# Mutating a nanobody against a DUF1476 domain-containing protein

The target, a DUF1476 domain-containing protein from Alphaproteobacteria: MSDIFRQKEAAEEAKAAQDDTRRFRQHVAMMRHFGRMIDEECGRPTTDLAEKLADIAVMHGLKGDVMAQLRPVIDASQVSIAEPRLHELLGQARREAGL

The starting nanobody, numbered sequentially along its chain: EVQLLESGGGLVQPGGSLRLSCAASGRTDSIVAMAWFRQAPGKERELVSEITKNGPTYYADSVKGRFTISRDNSKNTLYLQMNSLKPEDTAVYYCNALLFIDLRDYDYWGQGTLVTVSS

Predicted structure:
């Protein structure tokens, strides 16, 4: 039992790592779409946060809690969007990127 | 709306170097990122390196420290400097441009250039 569970856990970890690597472009697209939606809703130039968030995904990758990682950049842009709405937009961006 | 023309592929010995070029023409002002992908026989196409319009870069772990992506905005040309080449780098290398038009992403691809690393 423990050997089978360990083999399954190792296979799932290997698949997750491969999936993350293969999904790099989708994560960058998700960030571009998320930033676009914020820009659009706030009446900003539609390439401002779109480019900044995409650059973060390219330079650093997306790790753990995506919203917490992006929060400093979003705050620095002084946008006025409620937290629940930001999570809704992130979910939409994830779906548009095929995640 | 964007045409991509790769060059610089060829046969090189292990440990050698090649520099790939990709000239972009057409609607290049909408390009938000350019990238190199490669596809070895019997394998899926994989992302090798990407550079955004603002400069941030990405490298696959298998090429970090050996490959350098860059671009010359005045010539709309993307480069991949490949050093310390290994047989496993053998593949067709594809240039890719990502455009962001009317809030949508569009990918454009070149025809590819063959790189063979063999003694």
């Amino acid at each position: 039992m423990s050997d089978i569970f360990r083999q399954k856990e190792a296979a799932e970890e290997a698949k997750a790592a491969q999936d993350d690597t293969r999904r790099f472009r989708q994560h960058v697209a998700m960030m571009r779409h998320f930033g676009r939606m914020i820009d659009e809703e706030c009446g900003r130039p539609t390439t401002d946060l779109a480019e900044k968030l995409a650059d973060i995904a390219v330079m650093h990758g997306l790790k753990g809690d995506v919203m917490a990682q992006l929060r400093p950049v979003i705050d620095a842009s002084q946008v006025s969007i409620a937290e629940p709405r930001l999570h809704e937009l992130l979910g939409q961006a994830r779906r548009e990127a095929g995640l | 709306e964007v045409q991509l023309l790769e060059s610089g592929g060829g046969l090189v010995q292990p440990g050698g170097s090649l520099r790939l070029s990709c000239a972009a023409s057409g609607r290049t002002d909408s390009i938000v990122a350019m990238a190199w992908f490669r596809q070895a026989p019997g394998k899926e196409r994989e992302l090798v390196s990407e550079i955004t319009k603002n400069g941030p870069t990405y490298y696959a772990d298998s090429v970090k420290g050996r490959f350098t992506i860059s671009r010359d905005n005045s010539k709309n040309t993307l480069y991949l400097q490949m050093n310390s080449l290994k047989p496993e780098d053998t593949a067709v290398y594809y240039c890719n441009a990502l455009l962001f038009i009317d809030l949508r992403d569009y990918d454009y691809w070149g025809q590819g250039t063959l790189v063979t690393v063999s003694s």

All structures and binding effects described here come from computation rather than measurement.

## Trial 1: E50D

What E50D is predicted to do to binding is weaken it greatly. In the starting design, the first reference, Glu50 of CDR2 forms a salt bridge with target Arg25. Aspartate keeps the charge but is one methylene shorter, so it may lack the reach. The variant has no reliable pose to confirm this.

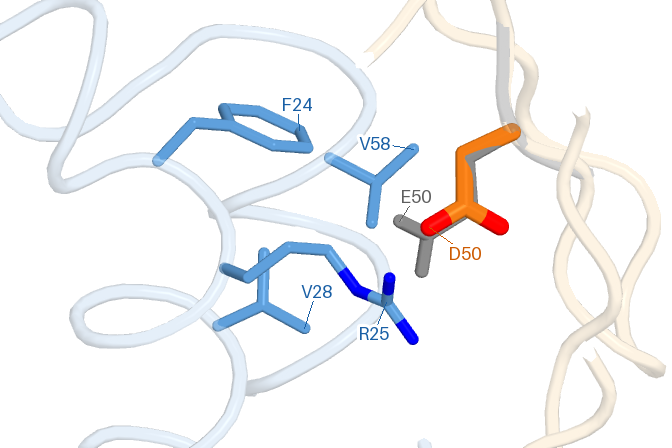
E50D laid onto the reference pose near target Phe24 and Arg25, with the old side chain gray, the new one orange and target residues blue. Each close-up shows one of several predicted models, with close polar atoms joined by dashes; the description keeps to bonds found in a majority of the models.

## Trial 2: L98P

Owing to L98P, the modelled complex weakens. Leu98 in CDR3 only grazes target Arg25 and Arg32, and the proline variant cannot be placed with confidence. Such light contacts explain little, so the leucine may matter mainly for the shape of the loop.

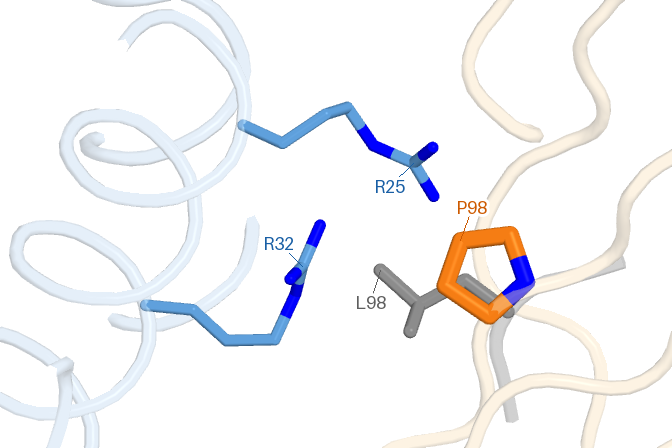
L98P laid onto the reference pose near target Arg25 and Arg32.

## Trial 3: P56G

The predicted effect of P56G on binding is strongly negative. Pro56 in CDR2 rests against Asp55 and Met59 on a target helix. Glycine offers no side chain to cover this surface, a plausible reason why no dependable pose emerges.

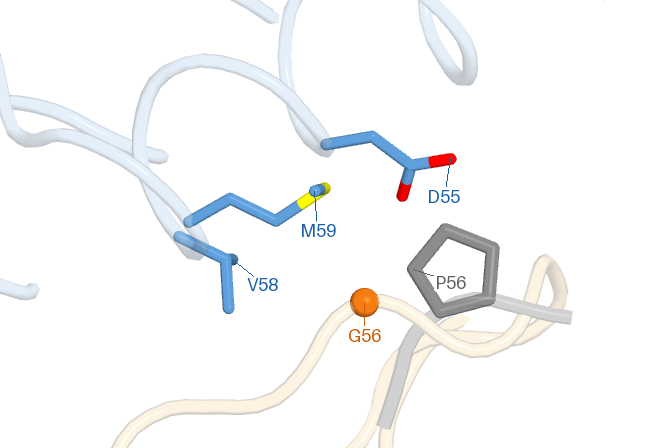
P56G beside target Asp55, Val58 and Met59.

## Trial 4: Y58M

The computed change in binding for Y58M is an increase. Tyr58 in CDR2 touches target Phe24, whereas methionine reaches both Phe24 and target Val58. Its flexible, nonpolar chain probably fits this hydrophobic patch better.

In the framework, binder Glu44 now meets target Gln18, and binder Leu47 contacts target Thr21, adding a backbone hydrogen bond. Binder Glu50 loses its packing against target Arg25. The Y58M design becomes the reference.

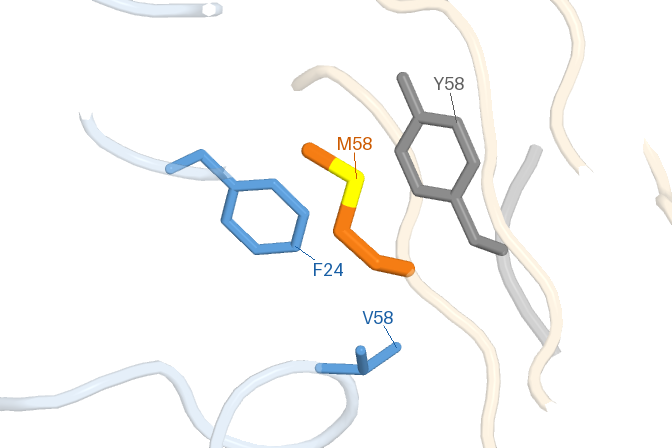
Y58M beside target Phe24 and Val58.

## Trial 5: P56V

Carrying P56V, the modelled complex appears about as stable as the reference. Valine retains proline's contacts with target Asp55 and Met59 and adds target Val58, but the backbone hydrogen bond from binder Leu47 to target Thr21 disappears. A compact nonpolar side chain seems sufficient here. With no clear gain, Pro56 stays.

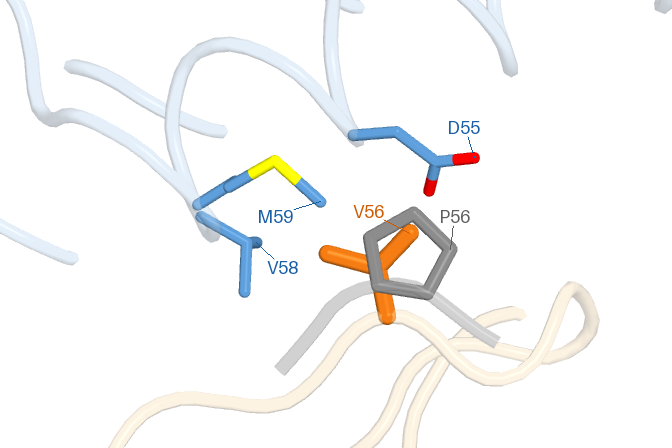
P56V beside target Asp55, Val58 and Met59.

## Trial 6: L103K

L103K is predicted to improve binding to the target. Leu103 in CDR3 lies against target Arg36. Lysine preserves that contact and adds a salt bridge with target Glu40, which apparently outweighs bringing a positive charge near the arginine. The reference is now Y58M/L103K.

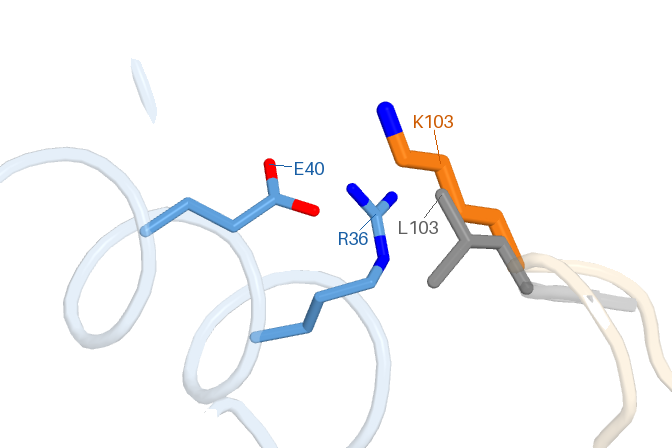
L103K beside target Arg36 and Glu40.

## Trial 7: D105N

What D105N does to predicted binding is weaken it sharply. Asp105 in CDR3 forms a salt bridge with target Arg32 and a hydrogen bond with target His33. Asparagine merely brushes these two and target Ala29. Since the side chains are nearly the same size, the lost negative charge is the likely cause.

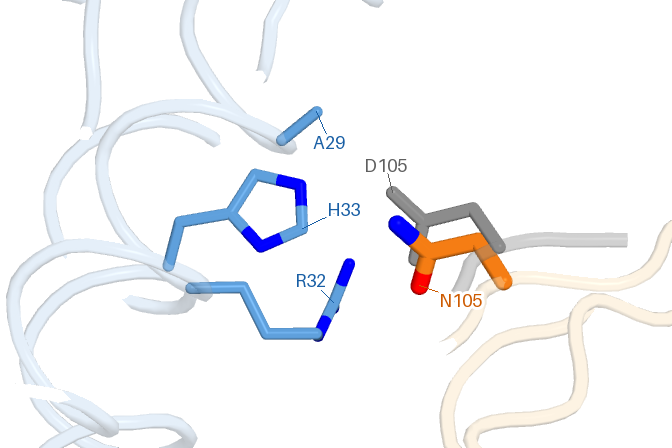
D105N beside target Ala29, Arg32 and His33.

## Trial 8: T52L

With T52L, the complex is expected to weaken. Thr52 in CDR2 hydrogen-bonds to target Asp55 and touches target Val58. Leucine contacts both, plus target Ala54, but has no hydroxyl for the hydrogen bond. Binder Pro56 also replaces binder Met58 in touching target Val58. The extra packing seems a poor exchange for the polar bond.

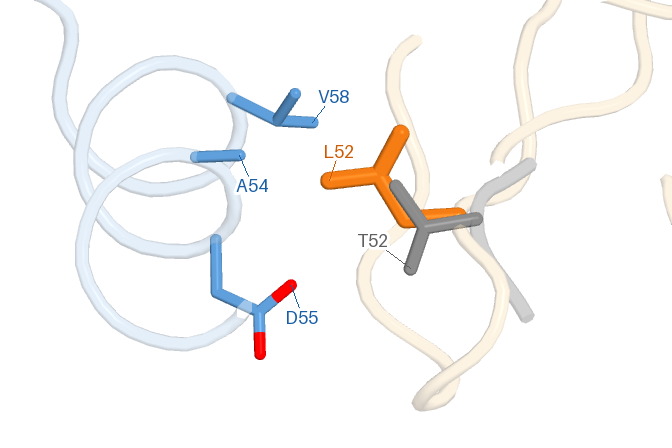
T52L beside target Ala54, Asp55 and Val58.

## Trial 9: N96Q

The effect of N96Q on computed binding is negative. Asn96 in CDR3 hydrogen-bonds to target Arg25. Glutamine does too, but binder Asp107 loses its salt bridge to the same arginine. The longer side chain may disturb how the two binder residues share this partner.

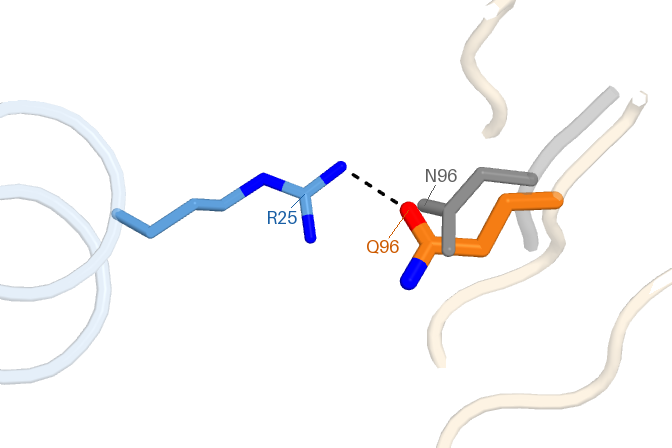
N96Q beside target Arg25.

## Trial 10: L98F

The predicted change for L98F is a large decrease in binding. Phenylalanine presses against target Arg32, which leucine only skims. However, binder Asp105 loses its salt bridge to that arginine, and binder Met58 separates from target Val58. The ring may gain its contact by displacing more valuable ones.

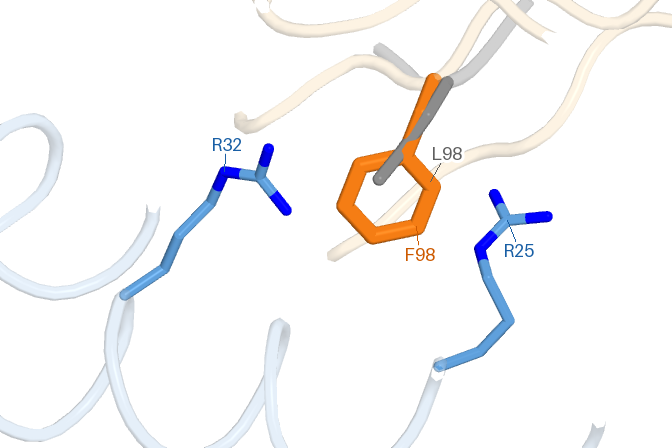
L98F beside target Arg25 and Arg32.

## Trial 11: K103Y

Carrying K103Y, the complex is modelled as less stable than the reference. Tyrosine lies along target Arg36 and Glu40, and a hydrogen bond to Glu40 replaces lysine's salt bridge. Although the like-charge pairing with Arg36 is gone, the result suggests that attraction to Glu40 is worth more.

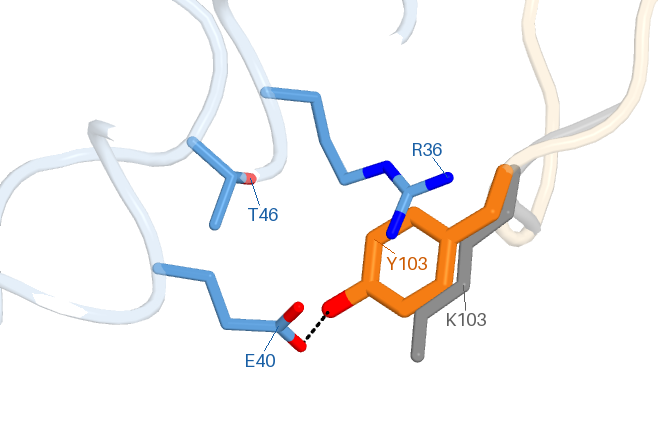
K103Y beside target Arg36, Glu40 and Thr46.

## Trial 12: T52I

T52I appears to impair predicted binding severely, and no trustworthy pose is found. Isoleucine branches at the beta carbon as threonine does, but like leucine it is larger and cannot hydrogen-bond to target Asp55. Both substitutions point to a need for a small polar side chain.

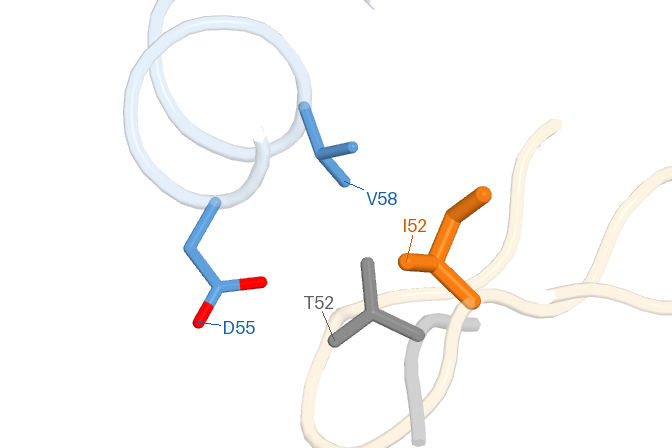
T52I beside target Asp55 and Val58.

## Trial 13: F100P

What F100P is expected to do to binding is weaken it. Phe100 in CDR3 leans on target Arg32 and Arg36, which proline hardly reaches. Binder Lys103 leaves target Arg36 and Glu40 for His33, giving up its salt bridge. New contacts, from binder Leu98 to target Arg25 and from the binder Asp102 backbone to target Arg36, apparently do not compensate.

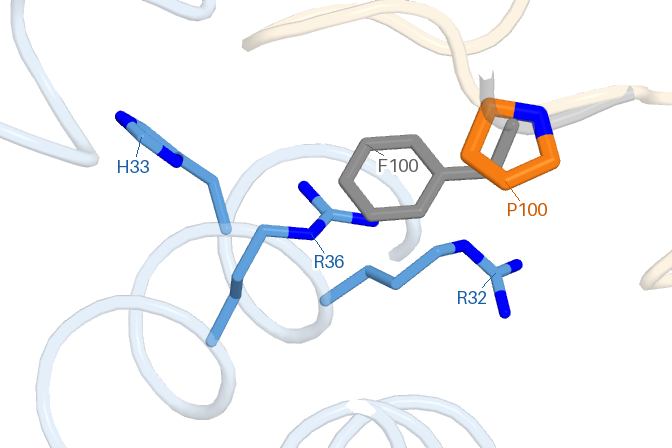
F100P beside target Arg32, His33 and Arg36.

## Trial 14: M58V

Owing to M58V, the modelled complex weakens markedly and has no reliable pose. Binder Met58 spans target Phe24 and Val58. Valine is also hydrophobic, but is probably too short to cover this patch.

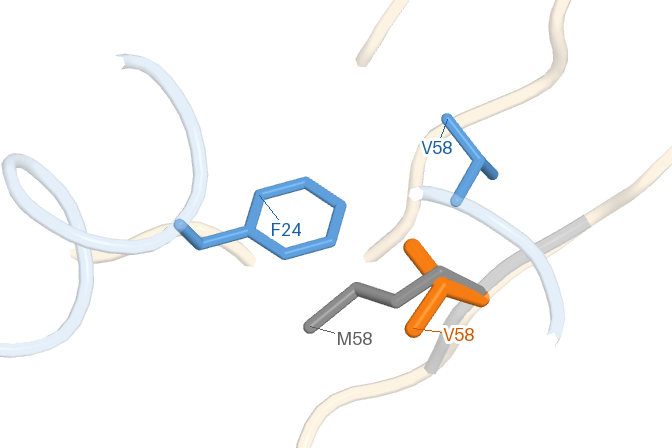
M58V laid onto the reference pose near target Phe24 and Val58.

## Trial 15: V32E

The predicted effect of V32E is strongly negative. Binder Val32, in CDR1, sits against target Arg32. Glutamate could in principle pair with an arginine, yet the variant cannot be positioned confidently. The contacts do not explain this, though burying a charge at a nonpolar position is one possible cost.

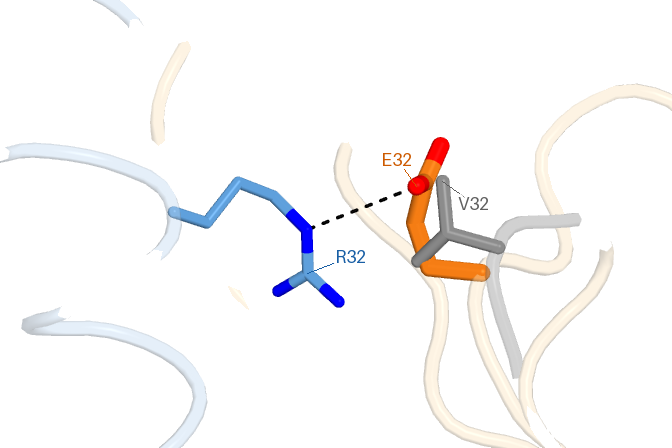
V32E beside target Arg32.

## Trial 16: L98A

The computed change in binding for L98A is a decrease. Alanine keeps only a faint contact with target Arg25, and binder Asp105 again loses its salt bridge to target Arg32. With proline, phenylalanine and alanine all faring worse, leucine seems to have the right size and shape to support its neighbors.

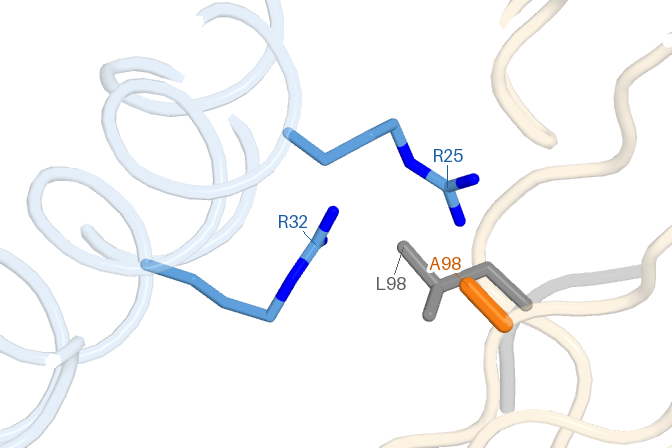
L98A beside target Arg25 and Arg32.

## Trial 17: F100H

Carrying F100H, the modelled complex appears far less stable than the reference. Histidine keeps phenylalanine's contact with target Arg32 but loses target Arg36. Its smaller, more polar ring is probably a poorer surface for that arginine to lie against.

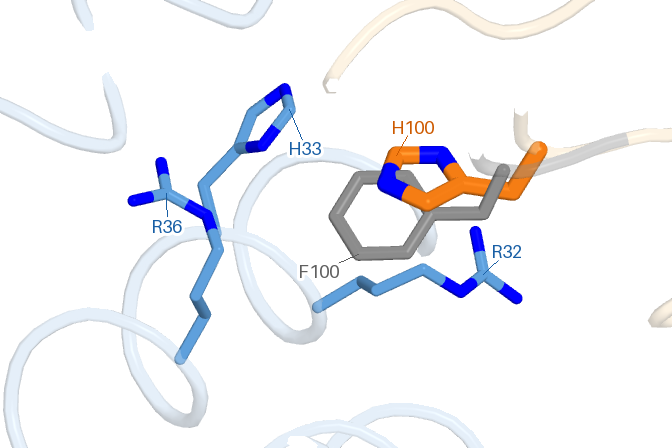
F100H beside target Arg32, His33 and Arg36.

## Trial 18: P56N

P56N is predicted to impair binding greatly, leaving no dependable pose. Polar asparagine replaces the proline ring that lies against target Asp55 and Met59. Valine is tolerated here while glycine is not, so the shared requirement seems to be compact nonpolar bulk.

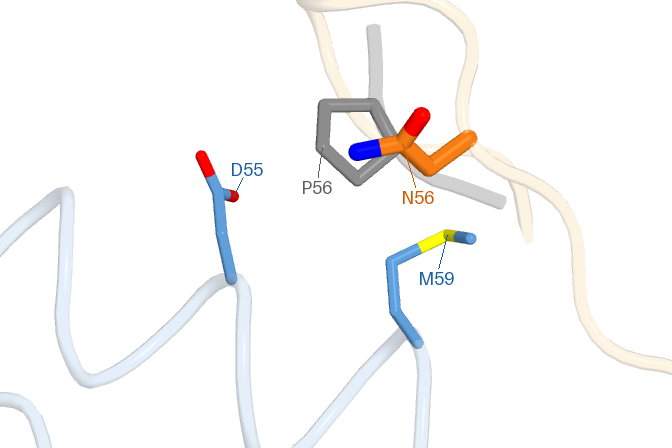
P56N beside target Asp55 and Met59.

## Trial 19: F100Y

What F100Y does to predicted binding is strengthen it. Tyrosine gives up phenylalanine's contact with target Arg32 but keeps Arg36, which gains a salt bridge with binder Asp105. Together with the proline and histidine results, this suggests that a large aromatic ring against Arg36 is what counts.

Elsewhere, binder Glu46 meets target Ala17, and binder Asn54 settles against target Asp55 while losing its hydrogen bond to target Glu51. Binder Glu50 and Asn96 lose their polar bonds to target Arg25. With so many shifts, no single contact explains the gain. F100Y is carried forward.

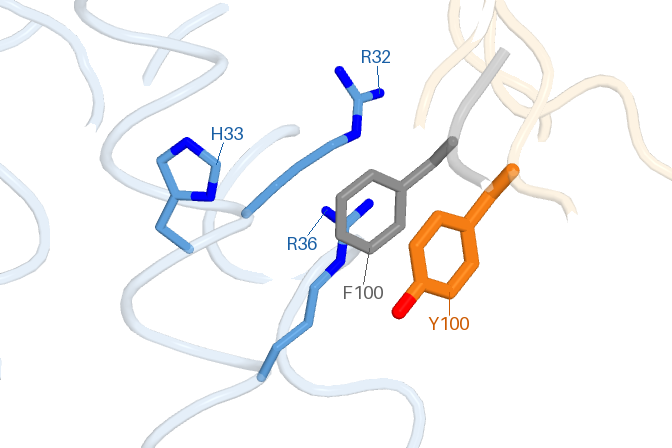
F100Y beside target Arg32, His33 and Arg36.

## What the target asks of a binder

The best design is Y58M/F100Y/L103K. It is predicted to bind far better than the starting nanobody, although its modelled interface is only moderately certain.

Final sequence: EVQLLESGGGLVQPGGSLRLSCAASGRTDSIVAMAWFRQAPGKERELVSEITKNGPTMYADSVKGRFTISRDNSKNTLYLQMNSLKPEDTAVYYCNALLYIDKRDYDYWGQGTLVTVSS

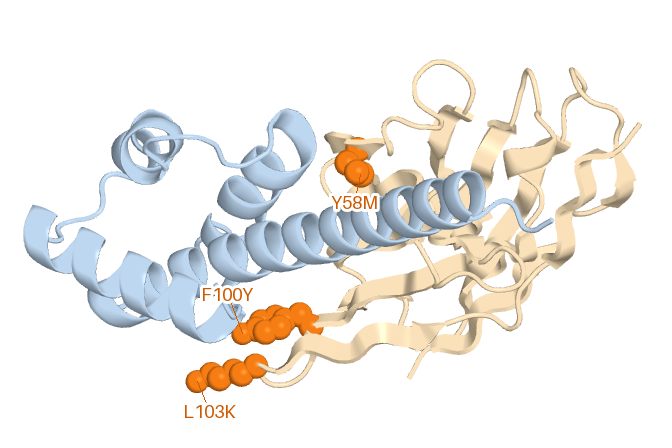
The final complex, with the target pale blue, the binder pale orange and the side chains that differ from the start shown as orange spheres.

In CDR2, the predictions favor a long, flexible, nonpolar residue at binder position 58 to span target Phe24 and Val58. Position 56 suits proline or valine against target Met59, and position 52 a small hydrogen-bond donor for target Asp55. Framework residues Phe37 and Leu47 extend the interface over target Thr21, Phe24 and Arg25.

In CDR3, they favor acidic and aromatic partners for the target's arginines: binder Asp107 at Arg25, Asp105 at Arg32 or Arg36, and Tyr100 against Arg36. Leucine is preferred at binder position 98. Lysine is preferred at 103, although the salt bridge to target Glu40 that accompanies its introduction is not evident in the final model.

The predictions disfavor neutralizing binder Asp105, replacing Thr52 with a larger hydrophobic residue, shrinking positions 58 or 100, placing glycine or asparagine at 56, and putting glutamate at 32. Even a one-methylene change to binder Glu50 or Asn96 is predicted to cost binding, so similar chemistry is not enough without the right length.